The target was the zinc-specific metallo-regulatory protein: MTDDESLDLVKQAIREVGLRATPARIATLQLLRHSSAPLTHAVVAEHLAASGVDKATAFRNLNDMADAGLLRRTELGDHVYRFEEFRPGEDESSSHPHFLCTACGTVSCLDDVKLTAGSQRASQAVGEVTEILLRGRCNDCQQTSP

The starting antibody Fv, numbered sequentially along each chain, was: VH: QVQLQESGPGLVKPSETLSLTCTVSGFSVSQENSHWVRQAPGKGLEWLGVIYPDGMAEYNTPFTSRLTISVDTSKNQFSLKLSSVTAADTAVYYCARSKLGALDHWGQGTLVTVSS VL: EIVLTQSPDFQSVTPKEKVTITCRASQSVNKLLHWYQQKPDQSPKLLIKHISELMSGIPSRFSGSGSGTDFTLTINSLEAEDAATYYCQQSDDYPLTFGQGTKLEIK

Predicted structure:
């Protein structure tokens, strides 16, 4: 639909979790909605600096929006925190799969990846699966490998 | 069940550093926001700061030069260091957890006295 | 920073009476206004979050109301065990701030 209708949906999403829809929060959620990957504090702060949002405000907003349940705060074993919007039907106890490049650290969302029925049964016999992570070298890093 | 417990020395000399640790169970410091609040004897509650799961912190304005809050995810702990203490820093120190800034679980509190 | 001013500072009350405590914010705090009870030598206890959401285990005689800058904690039929100091707190902007407290005593 139009840019005005998209903006209204962003404002509504922020207000539904109990937060004031400030320009900085709106810009943050818009950025994350258009991203194909989870973003770090630094990347979000860099994008929002052009809009006059200081780094401390950008960091605070990311954490407040994650605490409110609007954003997922993800750490994938590499000691780097990243933020993304929840997919439909997700909550804090479930996550769509990710691919982590062990050479460059790039993270990609794998929305179409699912465990087979047999793998789900085997995993559930051990415990609750909360995250699926694939580790490897991305295509760019394979092309530059010696 | 959620539990928080403060620990550390109850007596600190003036000009030294006050150091406290909060040990947490029933939730993870890697998933929730953790706070320090203090209360001088006979006085009201004073928010000191928060640390987020990612290690970023916010401090109350008077403390920005003296206060450090840190998290240790491997031990499920977070800590407070307040440097250059004076008698005015004598207080009961509480650790707490929040959701949207509502402090829904608190430790028992530990009294720290600043005296020679 | 957002200043929260409670009224009254102190109140001596008879059991079964209705008690009203107010909290005024220096600017709007949206819905992010919370109430705590602190009994002597105890940690604060969250009673009500987000203006009016009563926490699990808190007696129904406690209620919260208000909007914008003016908020009220009500105890409809005071019990002796309600003797305590009550604080409002906002989390709409940093730093987080508390009101100065309202002490309720019996008689």

Every gain, loss and unchanged result described here, like every structure, was computed rather than measured.

In the first round, the predicted outcome for VL Lys31Ile, relative to the starting design, was a loss of binding. The lysine had made no lasting contact with the target and the variant could not be placed reliably, so the contacts offered no explanation. The starting design remained the incumbent.

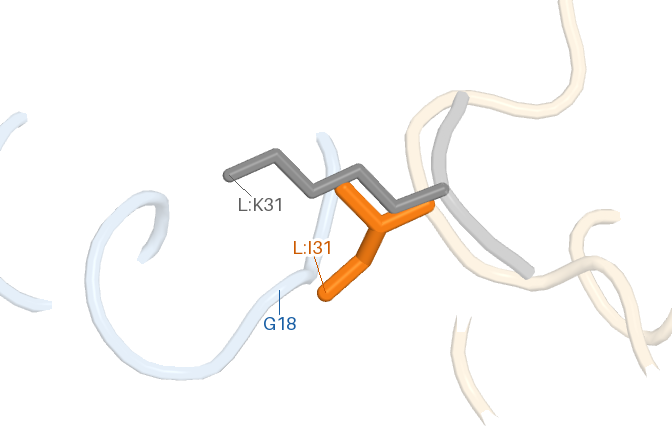
VL Lys31Ile is shown near target Gly18, with the old side chain gray, the new one orange and the target blue. Throughout, dashed lines are the polar contacts of just the one model drawn; the text counts only contacts that most of the models share.

VL Tyr94Phe weakened predicted binding and was set aside. The tyrosine had rested against target Arg60 and hydrogen-bonded to target Asp64. Phenylalanine lacks the hydroxyl, which suggested that this bond mattered, although the variant's binding geometry was uncertain.

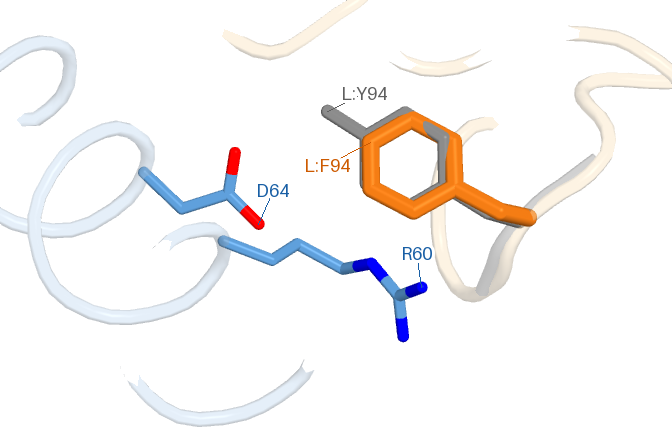
VL Tyr94Phe is superimposed on the earlier pose beside target Arg60 and Asp64.

When VH Gly101Arg was introduced, modelled binding improved greatly. The glycine had only grazed target Asp67, whereas the arginine formed salt bridges with target Asp64 and Asp67 and lay against Asp67 and Ala68. A long cationic side chain appeared well suited to two carboxylates a helical turn apart. VH Ser98 also gained a hydrogen bond to target Asp67, and VH Asn33 one to target Arg73. This variant became the incumbent.

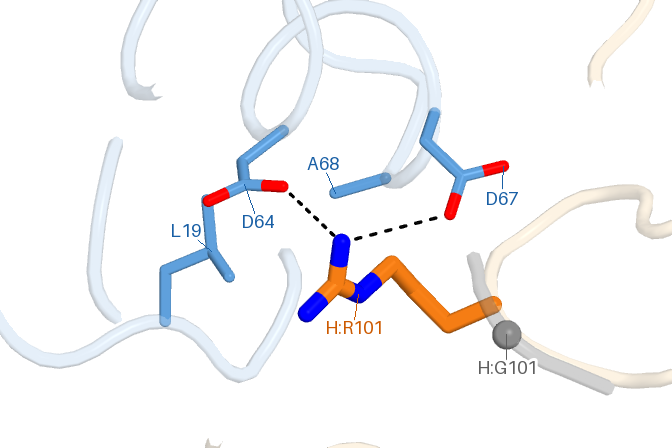
VH Gly101Arg is shown with target Leu19, Asp64, Asp67 and Ala68, the old binder superimposed on the new pose.

For VH Met56Leu, the computed verdict was neutral, and methionine stayed. Both side chains lay against target Phe59, whose aromatic ring seemed to accept either aliphatic partner.

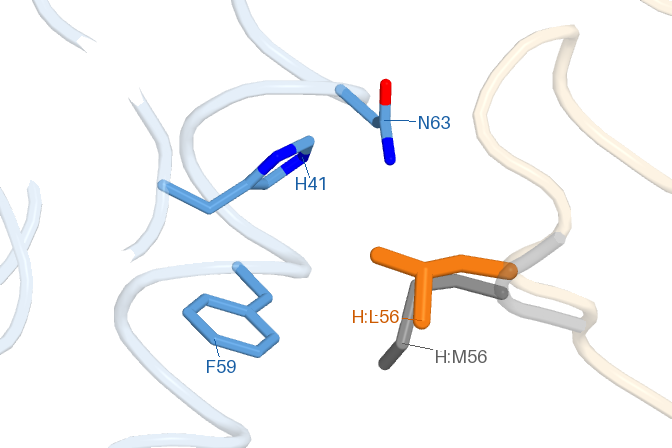
VH Met56Leu is shown with target His41, Phe59 and Asn63.

VH Gln31Ser + VH Met56Tyr amounted to a predicted setback, and neither was kept. The hydrogen bond from VH position 31 to target Arg73 survived, as backbone bonds often do. The tyrosine leaned on target Arg60 instead of Phe59, and VH Arg101 came near the like charge of target Arg25. Leaving Phe59 may have been costly, but the two replacements were not tested separately.

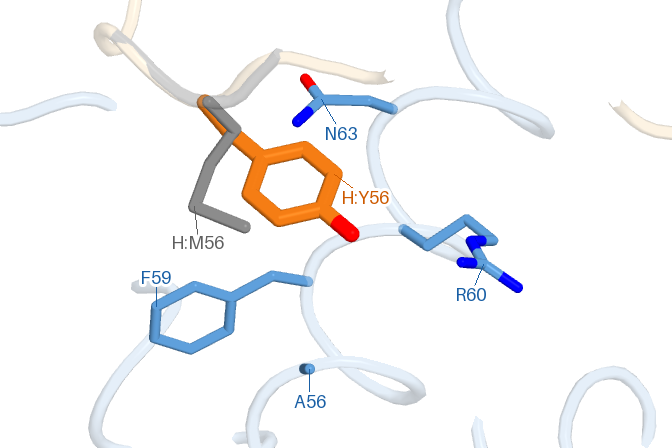
VH Met56Tyr is shown with target Ala56, Phe59, Arg60 and Asn63.

VH Tyr52Gln rendered the modelled binder far less adherent and was rejected. Glutamine preserved this CDR-H2 position's packing against target Asn63 but not its hydrogen bond to target Asp64. The salt bridge from VH Arg101 to target Asp67 also disappeared, as did some packing by VH Glu58 and VL Tyr94, suggesting that the ring had helped organize its neighbours.

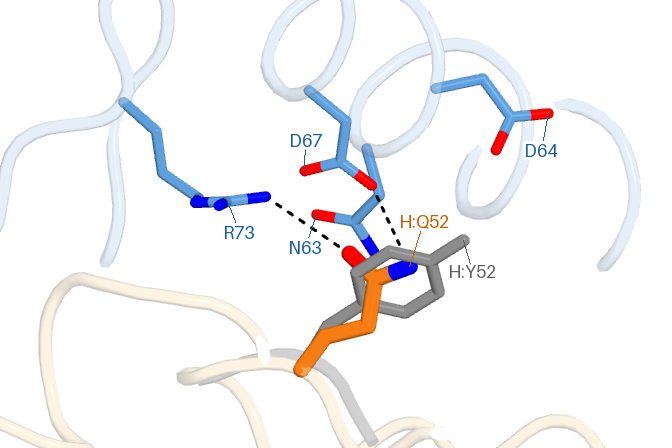
VH Tyr52Gln is shown with target Asn63, Asp64, Asp67 and Arg73.

The predicted outcome for VH Ser30Asn + VL Asp92Arg was a loss against the incumbent, which stood. VH position 30 kept its backbone hydrogen bond to target Tyr81. In CDR-L3, however, the aspartate's salt bridge with target Arg20 gave way to two arginines side by side, and VL Ser28 lost its backbone bond to Arg20. Repulsion was a plausible cause, even though VL Asp93 took over the salt bridge.

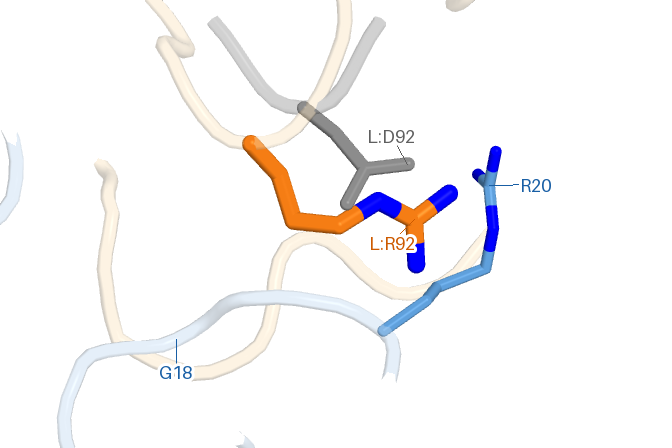
VL Asp92Arg is shown with target Gly18 and Arg20.

VH Arg101Tyr + VL Leu32Ile sharply weakened predicted binding, and both were discarded. The arginine had paired with target Asp64 and Asp67, while the leucine had covered target Gly18. No dependable pose emerged for the variant. Removing the positive charge was a likely factor, but this round could not apportion the loss.

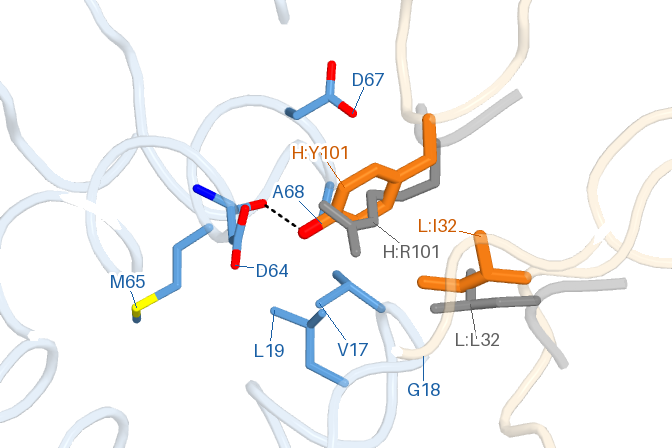
VH Arg101Tyr + VL Leu32Ile is shown with target residues including Gly18, Asp64, Asp67 and Ala68.

When VH Tyr52Met + VL Asn30Asp was introduced, computed binding held steady and the incumbent was retained. VL position 30 only skirted the target loop around Gly18 in either form. Methionine, like glutamine earlier, kept contact with target Asn63 without bonding to Asp64, but this time the VH Arg101 salt bridges survived. Hydrophobic bulk at VH position 52 may therefore have mattered more than the hydrogen bond, unless the second replacement concealed a cost.

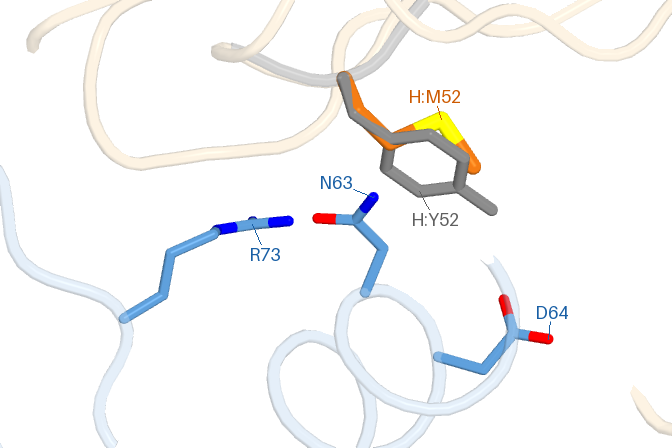
VH Tyr52Met is shown with target Asn63, Asp64 and Arg73.

For VH Asp54Glu, the computed verdict was a gain, giving a new incumbent. Aspartate had hydrogen-bonded to target His41 and Asn63 and rested against His41 and Tyr81. Glutamate gave up His41, kept Asn63 and Tyr81, and reached target Phe59. Its extra methylene probably fitted these aromatic residues better at the same charge, outweighing hydrogen bonds lost by VH Ser30 and VH Asn33.

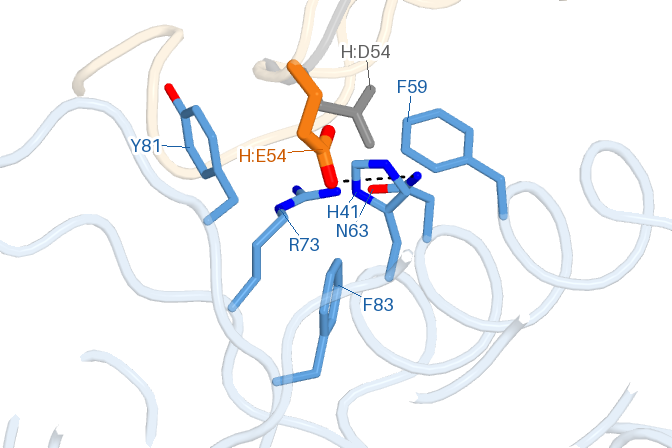
VH Asp54Glu is shown with target residues including His41, Phe59, Asn63 and Tyr81.

VL Tyr94Trp amounted to a predicted setback, so tyrosine stayed. The indole still touched and hydrogen-bonded to target Asp64 but lost the packing against target Arg60, and VH Arg101 lost its salt bridge to target Asp67. Despite new contacts elsewhere, including a salt bridge from VH Glu54 to target Arg73, the larger ring seemed a poorer fit.

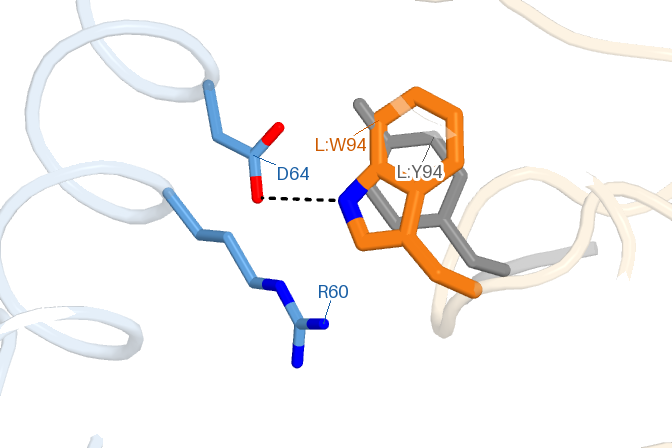
VL Tyr94Trp is shown with target Arg60 and Asp64.

VH Glu32Tyr + VL Leu96Trp rendered the modelled binder more adherent, and both entered the incumbent. The glutamate had brushed target Arg73, and the tyrosine brushed both Arg73 and Glu92. The leucine had made no persistent contact, while the tryptophan just reached target Asp67. VH Asn33 gained a hydrogen bond to the backbone of target Asn63. Removing an acid near target Glu92 or filling space may have helped, but such light contacts identified neither replacement as the cause.

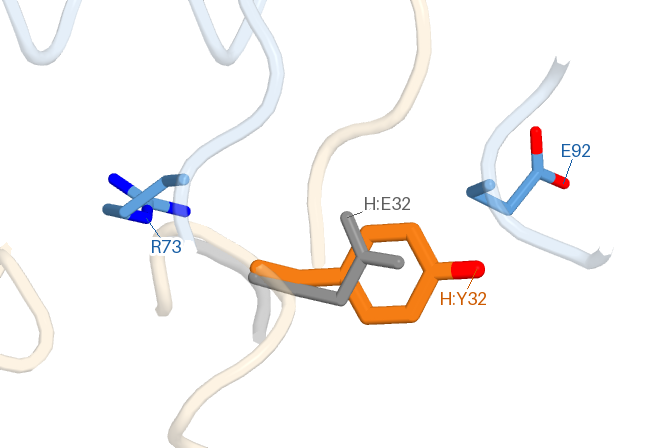
VH Glu32Tyr is shown with target Arg73 and Glu92.

The predicted outcome for VH Arg101Tyr alone, compared with the incumbent, was a large loss. Tyrosine covered target Asp64, Asp67 and Ala68 as arginine had, and added Leu19, but could not form the salt bridges. Packing apparently could not substitute for charge at this CDR-H3 position, and arginine was retained.

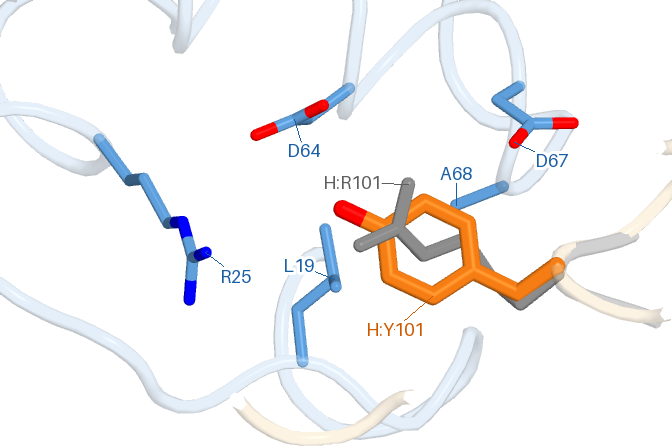
VH Arg101Tyr is shown with target Leu19, Arg25, Asp64, Asp67 and Ala68.

VH Met56Asn had no appreciable effect on predicted binding and was not adopted. Methionine had lain across target Ala56 and Phe59, whereas asparagine scarcely reached Phe59. This packing thus seemed dispensable, so the earlier setback involving VH Tyr56 more likely reflected its bulk or the accompanying replacement.

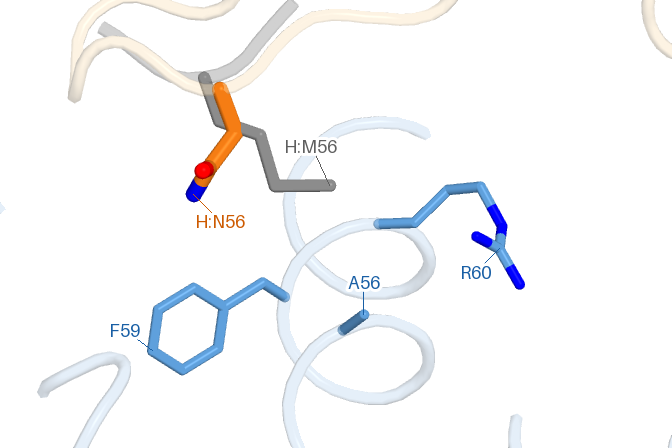
VH Met56Asn is shown with target Ala56, Phe59 and Arg60.

When VH Glu54Asp + VL Tyr94Lys was introduced, computed binding declined steeply, and the incumbent stood. The aspartate returned to target His41 and left Phe59 and Tyr81. The lysine formed a salt bridge with target Asp64 but lacked the ring's packing, while VH Arg101 lost its bridge to target Asp67 and VH Glu58 came near the like charge of Asp64. Both replacements probably contributed, one undoing an earlier gain and the other perhaps competing with the arginine.

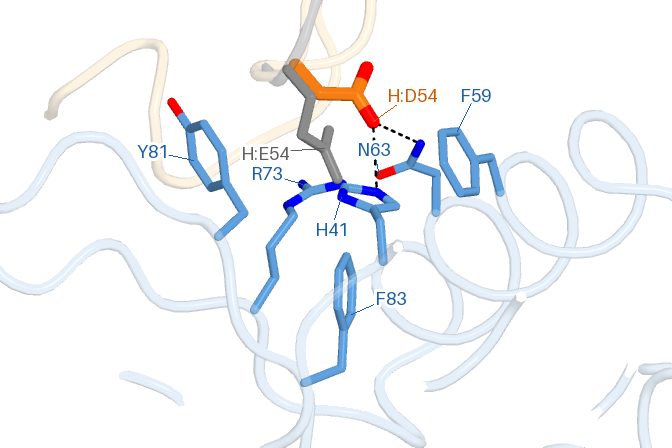
VH Glu54Asp is shown with target residues including His41, Phe59, Asn63 and Tyr81.

The best design overall carried VH Glu32Tyr + VH Asp54Glu + VH Gly101Arg + VL Leu96Trp. Its interface was modelled with confidence, and its predicted binding far exceeded that of the starting design.

Its sequence was: VH: QVQLQESGPGLVKPSETLSLTCTVSGFSVSQYNSHWVRQAPGKGLEWLGVIYPEGMAEYNTPFTSRLTISVDTSKNQFSLKLSSVTAADTAVYYCARSKLRALDHWGQGTLVTVSS VL: EIVLTQSPDFQSVTPKEKVTITCRASQSVNKLLHWYQQKPDQSPKLLIKHISELMSGIPSRFSGSGSGTDFTLTINSLEAEDAATYYCQQSDDYPWTFGQGTKLEIK

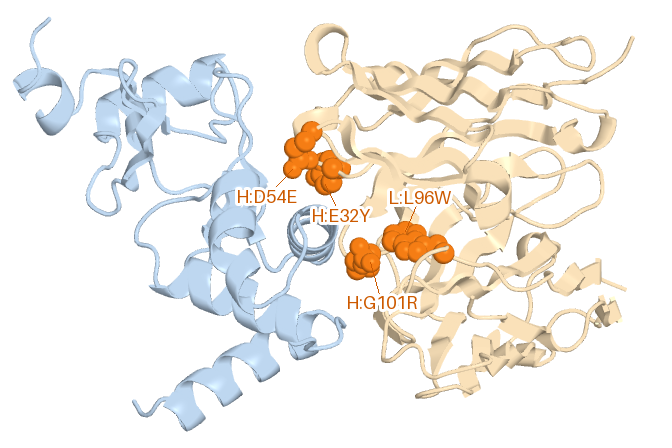
The final complex is shown with the target pale blue, the binder pale orange and the side chains that differ from the start as orange spheres.

The predictions favored, above all, a binder that complemented the target helix bearing Asp64 and Asp67. This meant arginine at VH 101 to pair with both acids, tyrosine at VL 94 to bond to target Asp64 while resting on Arg60, and tyrosine or possibly methionine at VH 52 against target Asn63. Glutamate was preferred to aspartate at VH 54, beside target Phe59 and Tyr81. An acid at VL 92 appeared to suit target Arg20, and VH Tyr32 and VL Trp96 were favored as a pair. VH 56 tolerated methionine, leucine or asparagine.

The predictions disfavored glycine or tyrosine at VH 101, glutamine at VH 52, isoleucine at VL 31 and every variant that replaced VL Tyr94. On the weaker evidence of paired replacements, they also argued against a bulky ring at VH 56 and a positive charge facing target Arg20.